Engineer: The target is the flagellar biosynthesis protein FliS from Alphaproteobacteria.

Target sequence: MAVHFNKAKHQYQKTDISSSQNNDPVEIVKTMVNELRKSMKIVSLHTKDKNNRISRNKHFSKALVIIYTLQTSLDFERGGEIATQLFQVYEYCRQQLIKGFRSQVVEGINKAINALKEIFENTYIQKQNV

Starting binder: QLKISASQLVSALSPILSEIDKEFWDFIFDDDDDDDDKKKAKKFLKKFEKIIEENGPFSKKIQKYFEKQAKEFKKLIDEL

Modelled complex:
């Protein structure tokens, strides 16, 4: 019952993103970061919980794919220092995700989630202020 | 605190973003009971490894770093 409702919600979100993703690289990245934060939070909450191991492992895999995609999507020549700083933030996410998954020390995962929030929620607001 | 404008973000993004397709989004948004997540994750990793290798905008050192990351990624996924 709850799974059925979530399927319907995901389908609407998928359609919306598909219609816009090729036209706005900023929205593509923000969507990936939002999904990364969600998956990292699921891993953080369920590192010790046997009953959620399938979901935890699923979201660990998703998070790793998203991080790799975000890092390999950087242009260091044109982006310079910004690309380097984004790479370092994503690398912190990757290192803390693996650490929390293997050692159940999750404080760094939560810190990484907040860092992503601060960077990408402010990006849209800064555009409006210019 | 890192503050980035939209134009700064765009300048930091590679055309590789155009390689993100419907299959990627289907994988990312799929929360259903689906047992092939490991296989899909490795497939996307191999796809981007090939793109980087063939079209690499990266220096030799950065490319070697991504190869090392991909190896660790595969090991972690195989352990799930």
């Amino acid at each position: 019952m709850a799974v059925h409702f979530n399927k319907a919600k995901h389908q609407y979100q998928k359609t919306d993103i598909s219609s816009s993703q090729n036209n706005d690289p900023v929205e593509i990245v923000k969507t990936m970061v939002n999904e990364l934060r969600k998956s990292m939070k699921i891993v953080s909450l369920h590192t010790k919980d046997k009953n959620n191991r399938i979901s935890r492992n699923k979201h660990f895999s998703k998070a790793l794919v998203i991080i790799y995609t975000l890092q390999t999507s950087l242009d260091f020549e044109r982006g310079g220092e910004i690309a380097t700083q984004l790479f370092q933030v994503y690398e912190y996410c990757r290192q803390q995700l693996i650490k929390g998954f293997r050692s159940q020390v999750v404080e760094g995962i939560n810190k990484a989630i907040n860092a992503l929030k601060e960077i990408f929620e402010n990006t849209y607001i800064q555009k409006q202020n210019v | 605190q890192l503050k980035i404008s939209a134009s700064q973000l765009v300048s930091a993004l590679s055309p590789i973003l155009s390689e993100i397709d419907k299959e990627f989004w289907d994988f990312i948004f799929d929360d259903d009971d689906d047992d092939d997540d490991k296989k899909k994750a490795k497939k996307f990793l191999k796809k981007f490894e090939k793109i980087i290798e063939e079209n690499g905008p990266f220096s030799k050192k950065i490319q070697k770093y991504f190869e090392k990351q991909a190896k660790e990624f595969k090991k972690l996924i195989d352990e799930l």

Analyst: All structures and binding outcomes here are computed predictions, not measurements.

Engineer: Binder Leu13, in a loop, touches target Pro25 and Val29. Does Leu13 to Val push affinity up or down?

Analyst: Neither, by prediction, so the starting design remains our template. Valine keeps target Pro25 and gains a backbone hydrogen bond with target Arg78. Binder Leu9 takes over the Val29 contact, perhaps compensating.

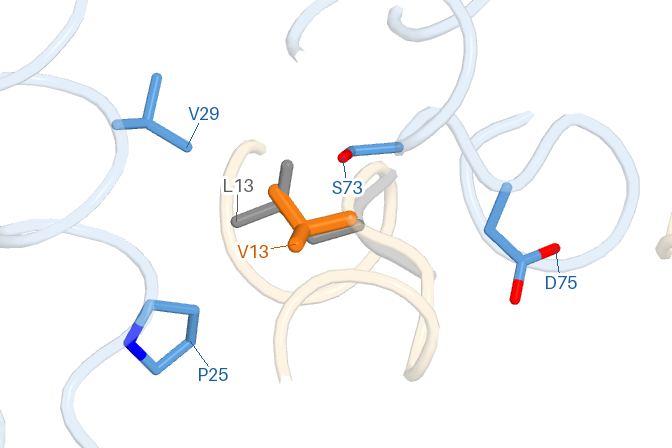
Leu13 to Val, with the old side chain gray, the new one orange, and target Pro25, Val29, Ser73 and Asp75 blue. The close-ups each come from a single predicted structure, whose polar contacts are dashed; the text follows the consensus of the predictions, so the two can differ.

Engineer: Phe24, in the binder's third helix, rests against target Met32, Val65 and Thr69. What does Phe24 to Val do to affinity?

Analyst: It lowers predicted affinity, so the template stays. Valine makes no lasting target contact, probably being too short to reach this largely nonpolar patch.

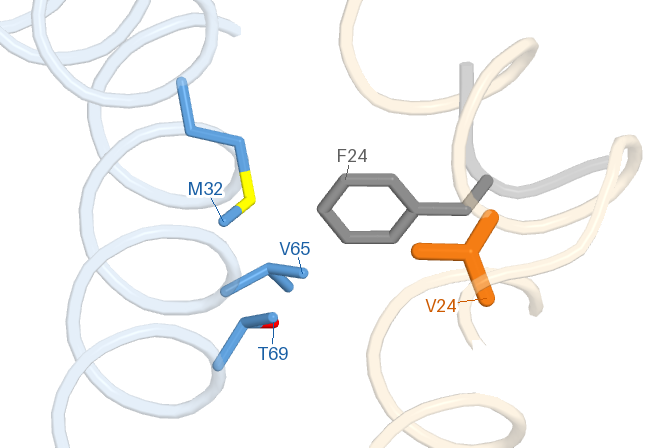
Phe24 to Val beside target Met32, Val65 and Thr69.

Engineer: The binder's terminal Leu80 touches target Asn57, Phe60 and Phe101. Does Leu80 to Asp improve binding?

Analyst: No, it's predicted to be roughly neutral and isn't kept. Aspartate gives up those contacts, suggesting that packing at this chain end contributes little.

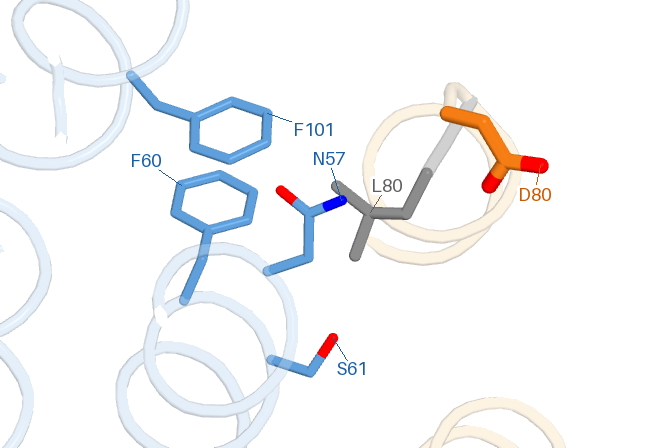
Leu80 to Asp beside target Asn57, Phe60, Ser61 and Phe101.

Engineer: Phe44, in the binder's fourth helix, only grazes target Val65. With Phe44 to Ile, would the complex be more or less stable?

Analyst: More stable, as modelled, and this mutant becomes the template. Isoleucine settles against Val65, and binder Ser14, Leu17 and Phe27 gain contacts with target Asp75, Ile28 and Ser61, respectively. The smaller, branched side chain may let the binder seat more closely.

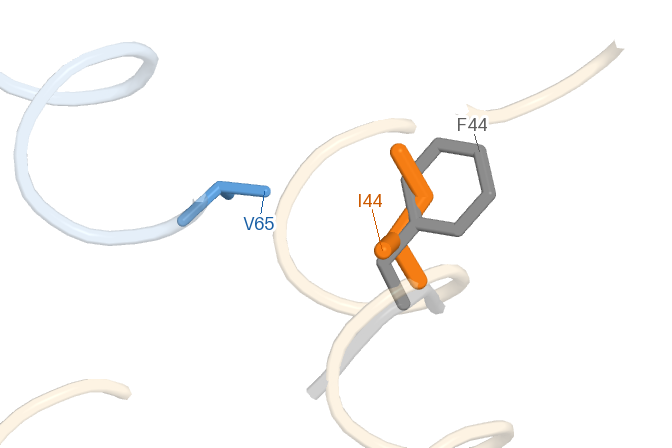
Phe44 to Ile beside target Val65.

Engineer: Binder Phe24 still lies against target Met32, Val65 and Thr69. Is the Phe24 to His mutant a stronger or weaker binder than the template?

Analyst: Neither; predicted binding is equivalent, and phenylalanine stays. Histidine loses Met32 and Val65 but touches Thr69 and hydrogen-bonds to it. Its ring apparently reaches far enough to trade nonpolar packing for a polar bond.

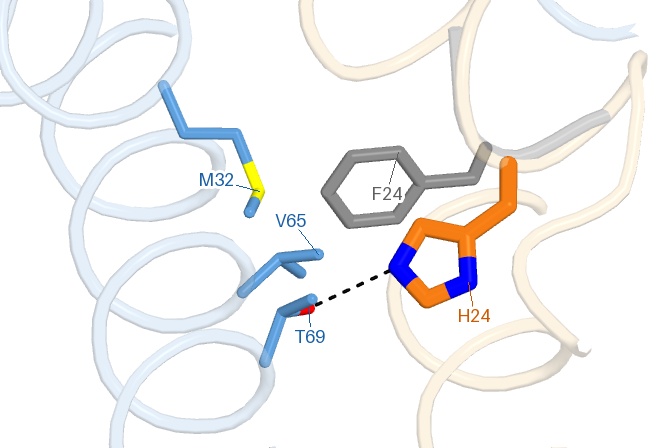
Phe24 to His beside target Met32, Val65 and Thr69.

Engineer: Ala41, in the binder's fourth helix, lightly brushes target Ser61 and Val65. Should Ala41 to Tyr be avoided?

Analyst: Yes, predicted binding drops sharply. Tyrosine meets target Lys58 and Ser61 and hydrogen-bonds to the Lys58 backbone, but binder Ser14, Leu17 and Ile20 lose contacts. Its bulk may wedge the surfaces out of alignment.

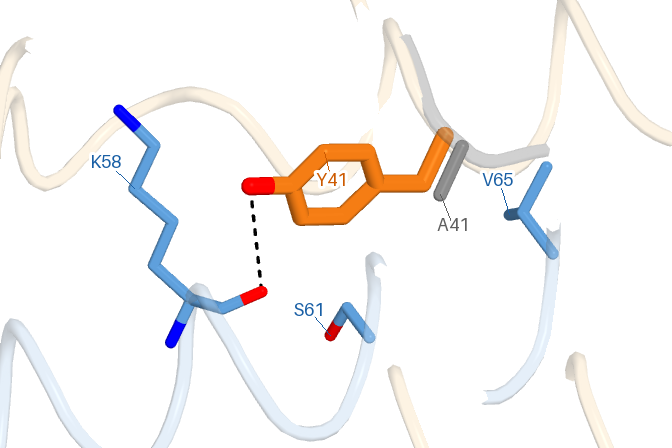
Ala41 to Tyr beside target Lys58, Ser61 and Val65.

Engineer: Phe27, in the binder's third helix, covers target Ser61, Lys62 and Val65. Would Phe27 to Gln move affinity up or down?

Analyst: Far down, in the prediction, so the change is dropped. Glutamine finds no stable contact. A flexible polar group probably cannot replace a broad ring against valine and lysine's hydrocarbon stem.

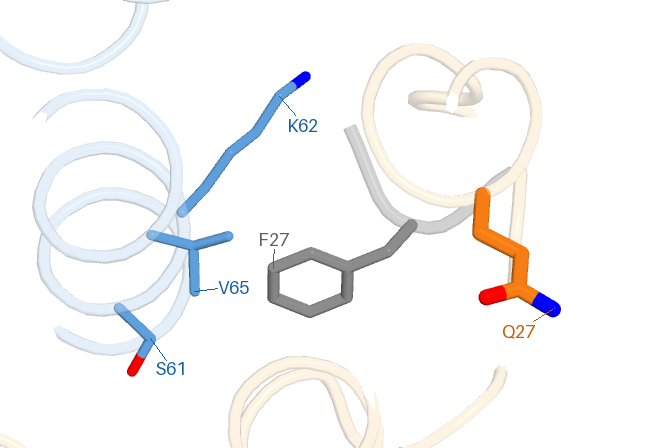
Phe27 to Gln beside target Ser61, Lys62 and Val65.

Engineer: Binder Ile20, in a loop, sits against target Met32 and Thr69. How does Ile20 to Met affect affinity?

Analyst: It greatly lowers computed affinity, and isoleucine stays. Methionine holds neither contact despite being hydrophobic, so isoleucine's compact, branched shape seems to matter.

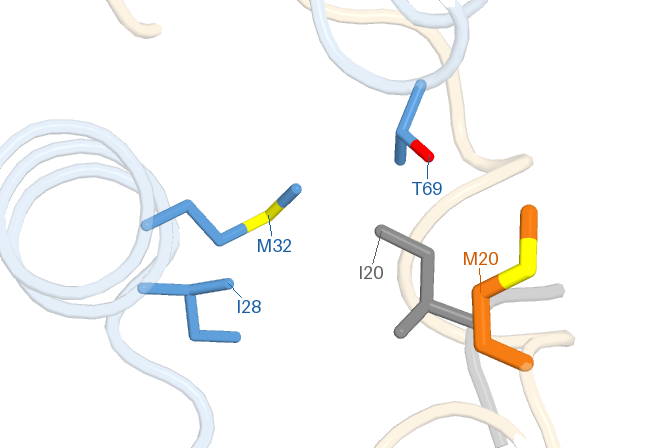
Ile20 to Met beside target Ile28, Met32 and Thr69.

Engineer: Ile28, in the binder's third helix, touches target Glu35 and Ile66 and has a backbone hydrogen bond with target Lys62. Does Ile28 to Phe improve binding?

Analyst: No, predicted binding is much worse, so the template stands. Phenylalanine keeps Ile66 and the hydrogen bond, swapping Glu35 for target Met32. Binder Phe24 and Phe27 lose contacts, suggesting that the ring displaces its neighbours.

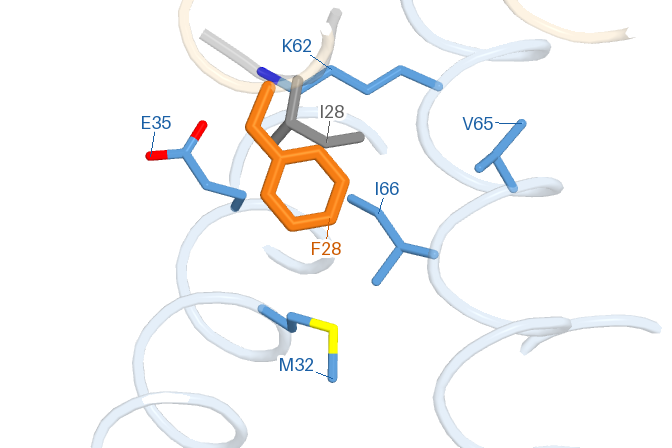
Ile28 to Phe beside target Met32, Glu35, Lys62, Val65 and Ile66.

Engineer: Back at binder Phe24, against target Met32, Val65 and Thr69, would Phe24 to Ala make the complex more or less stable?

Analyst: Far less stable, by prediction, and it's discarded. Alanine loses the whole patch, and binder Ile20 slips off Met32. Together with valine and histidine, this suggests the position needs a ring's reach.

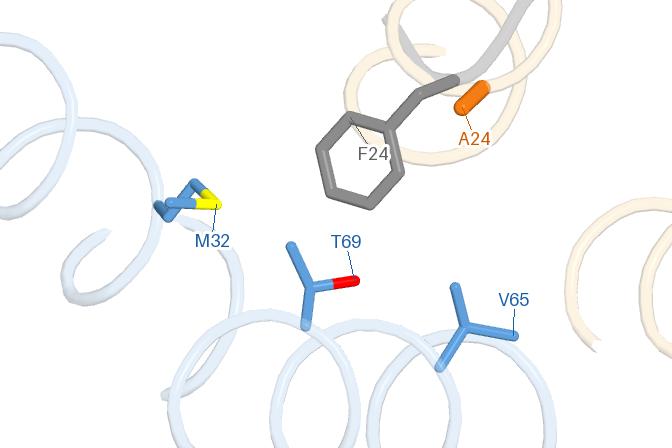
Phe24 to Ala beside target Met32, Val65 and Thr69.

Engineer: Binder Leu13 contacts target Pro25 and Val29. Does Leu13 to Tyr give a stronger or weaker binder?

Analyst: Neither; modelled binding is similar, so leucine remains. Tyrosine leaves Pro25, touches target Val29, Leu70, Ser73, Leu74 and Leu86, and hydrogen-bonds to target Tyr90, with a backbone bond to target Arg78. The contacts don't explain why no gain follows.

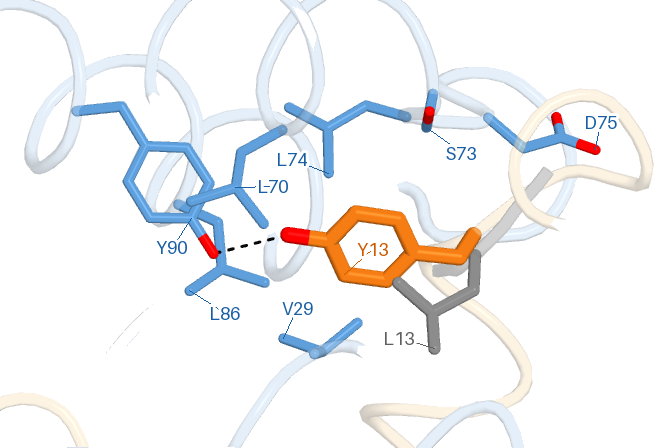
Leu13 to Tyr beside target Val29, Leu70, Ser73, Leu74, Leu86 and Tyr90.

Engineer: Phe29, in the binder's third helix, leans on target Lys14 and Glu35. Should Phe29 to Asn be avoided?

Analyst: Not necessarily; it's predicted to be neutral, though it isn't adopted. Asparagine merely skims target Lys62, so the ring's contacts with those charged residues seem dispensable.

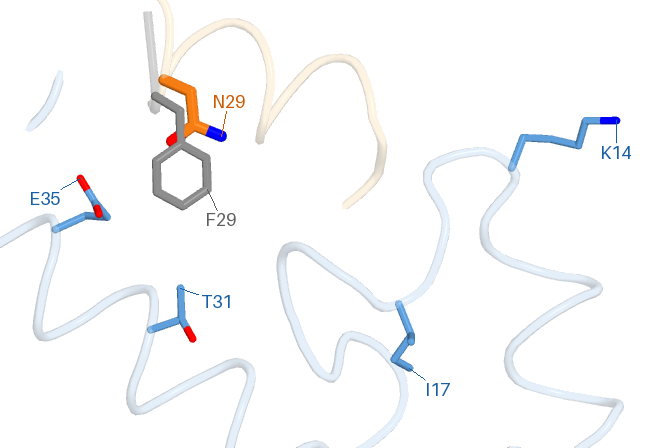
Phe29 to Asn beside target Lys14, Ile17, Thr31 and Glu35.

Engineer: Asp37, in the binder's fourth helix, touches target Lys58. Does Asp37 to Trp send affinity up or down?

Analyst: Up, as computed, and this mutant becomes the template. Tryptophan spans target Asn57, Lys58 and Ser61. Its broad ring probably buries enough surface to outweigh losses elsewhere, including binder Glu72's salt bridge to target Arg94.

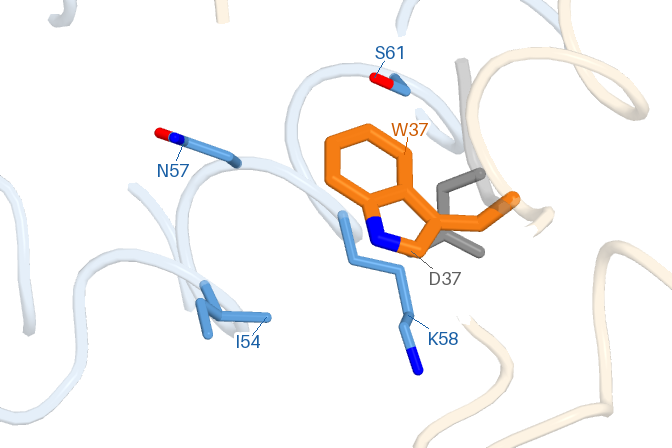
Asp37 to Trp beside target Ile54, Asn57, Lys58 and Ser61.

Engineer: Leu17, in the binder's second helix, nestles among target Pro25, Ile28, Val29 and Ser73. What does Leu17 to Phe do to affinity?

Analyst: Nothing meaningful; predicted affinity holds steady, and leucine stays. Phenylalanine meets the same residues, so either hydrophobic side chain appears to serve.

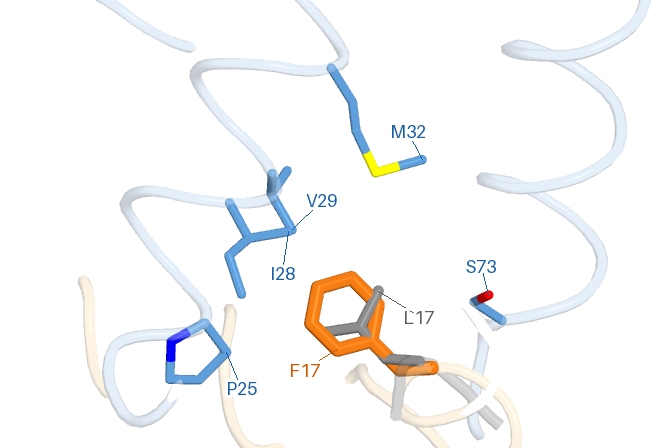
Leu17 to Phe beside target Pro25, Ile28, Val29, Met32 and Ser73.

Engineer: Ser11, in the binder's first helix, hydrogen-bonds to target Gly79, backbone to backbone. Does Ser11 to Gly improve binding?

Analyst: No, the prediction is roughly neutral, leaving the template unchanged. Glycine keeps that bond, which needs no side chain.

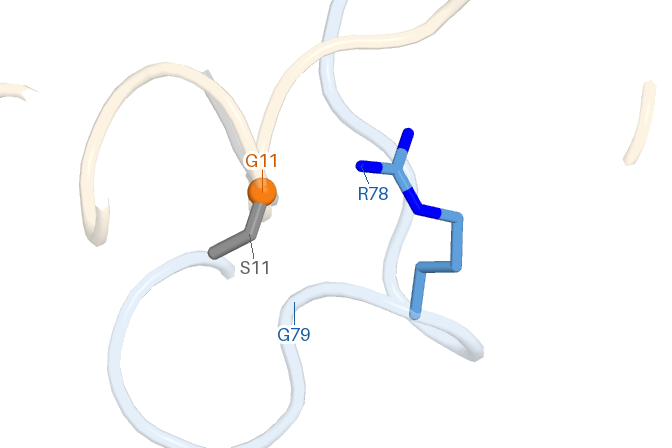
Ser11 to Gly beside target Arg78 and Gly79.

Engineer: Binder Gln8, in the same helix, touches target Ile82. With Gln8 to Thr, is the complex more or less stable?

Analyst: About equally stable, as modelled, so glutamine stays. Threonine also touches Ile82, and its methyl group may supply similar packing.

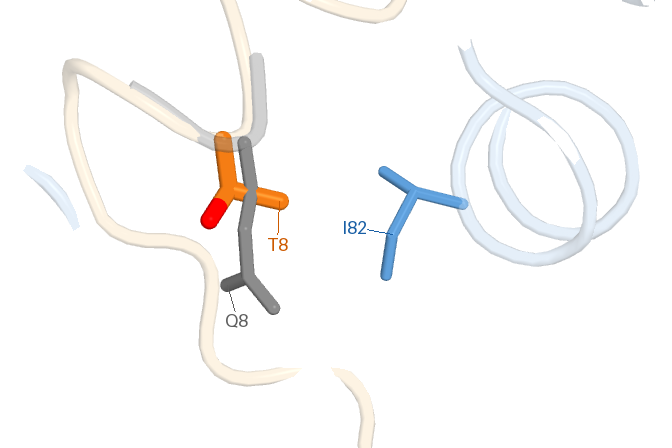
Gln8 to Thr beside target Ile82.

Engineer: Which design is best overall?

Analyst: The one carrying Phe44 to Ile and Asp37 to Trp. It is predicted to bind far better than the start, with a confidently modelled interface.

Final binder: QLKISASQLVSALSPILSEIDKEFWDFIFDDDDDDDWKKKAKKILKKFEKIIEENGPFSKKIQKYFEKQAKEFKKLIDEL

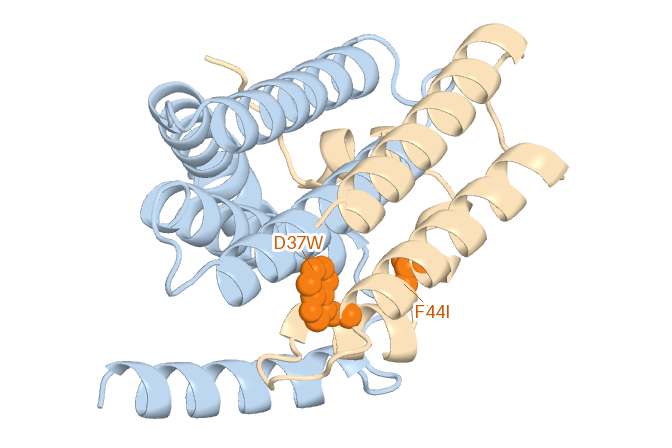
The final complex, with the target pale blue, the binder pale orange, and binder Trp37 and Ile44 as orange spheres.

Engineer: What does this target want from a binder?

Analyst: The predictions favor well-fitted hydrophobic side chains around target Met32, Lys62, Val65, Ile66 and Thr69. On the binder, that means branched isoleucine at 20 and 28, phenylalanine at 27, and a ring at 24, where histidine also serves. They also favor isoleucine at 44 against target Val65, and tryptophan at 37 across target Asn57, Lys58 and Ser61.

They disfavor small side chains at binder position 24, methionine at 20, glutamine at 27, and bulky rings at 28 or 41. Binder positions 8, 11, 13, 17, 29 and 80 tolerate the changes tried without benefiting. Extra contacts alone don't ensure better predicted binding; the side chain apparently has to fit without unsettling the central packing.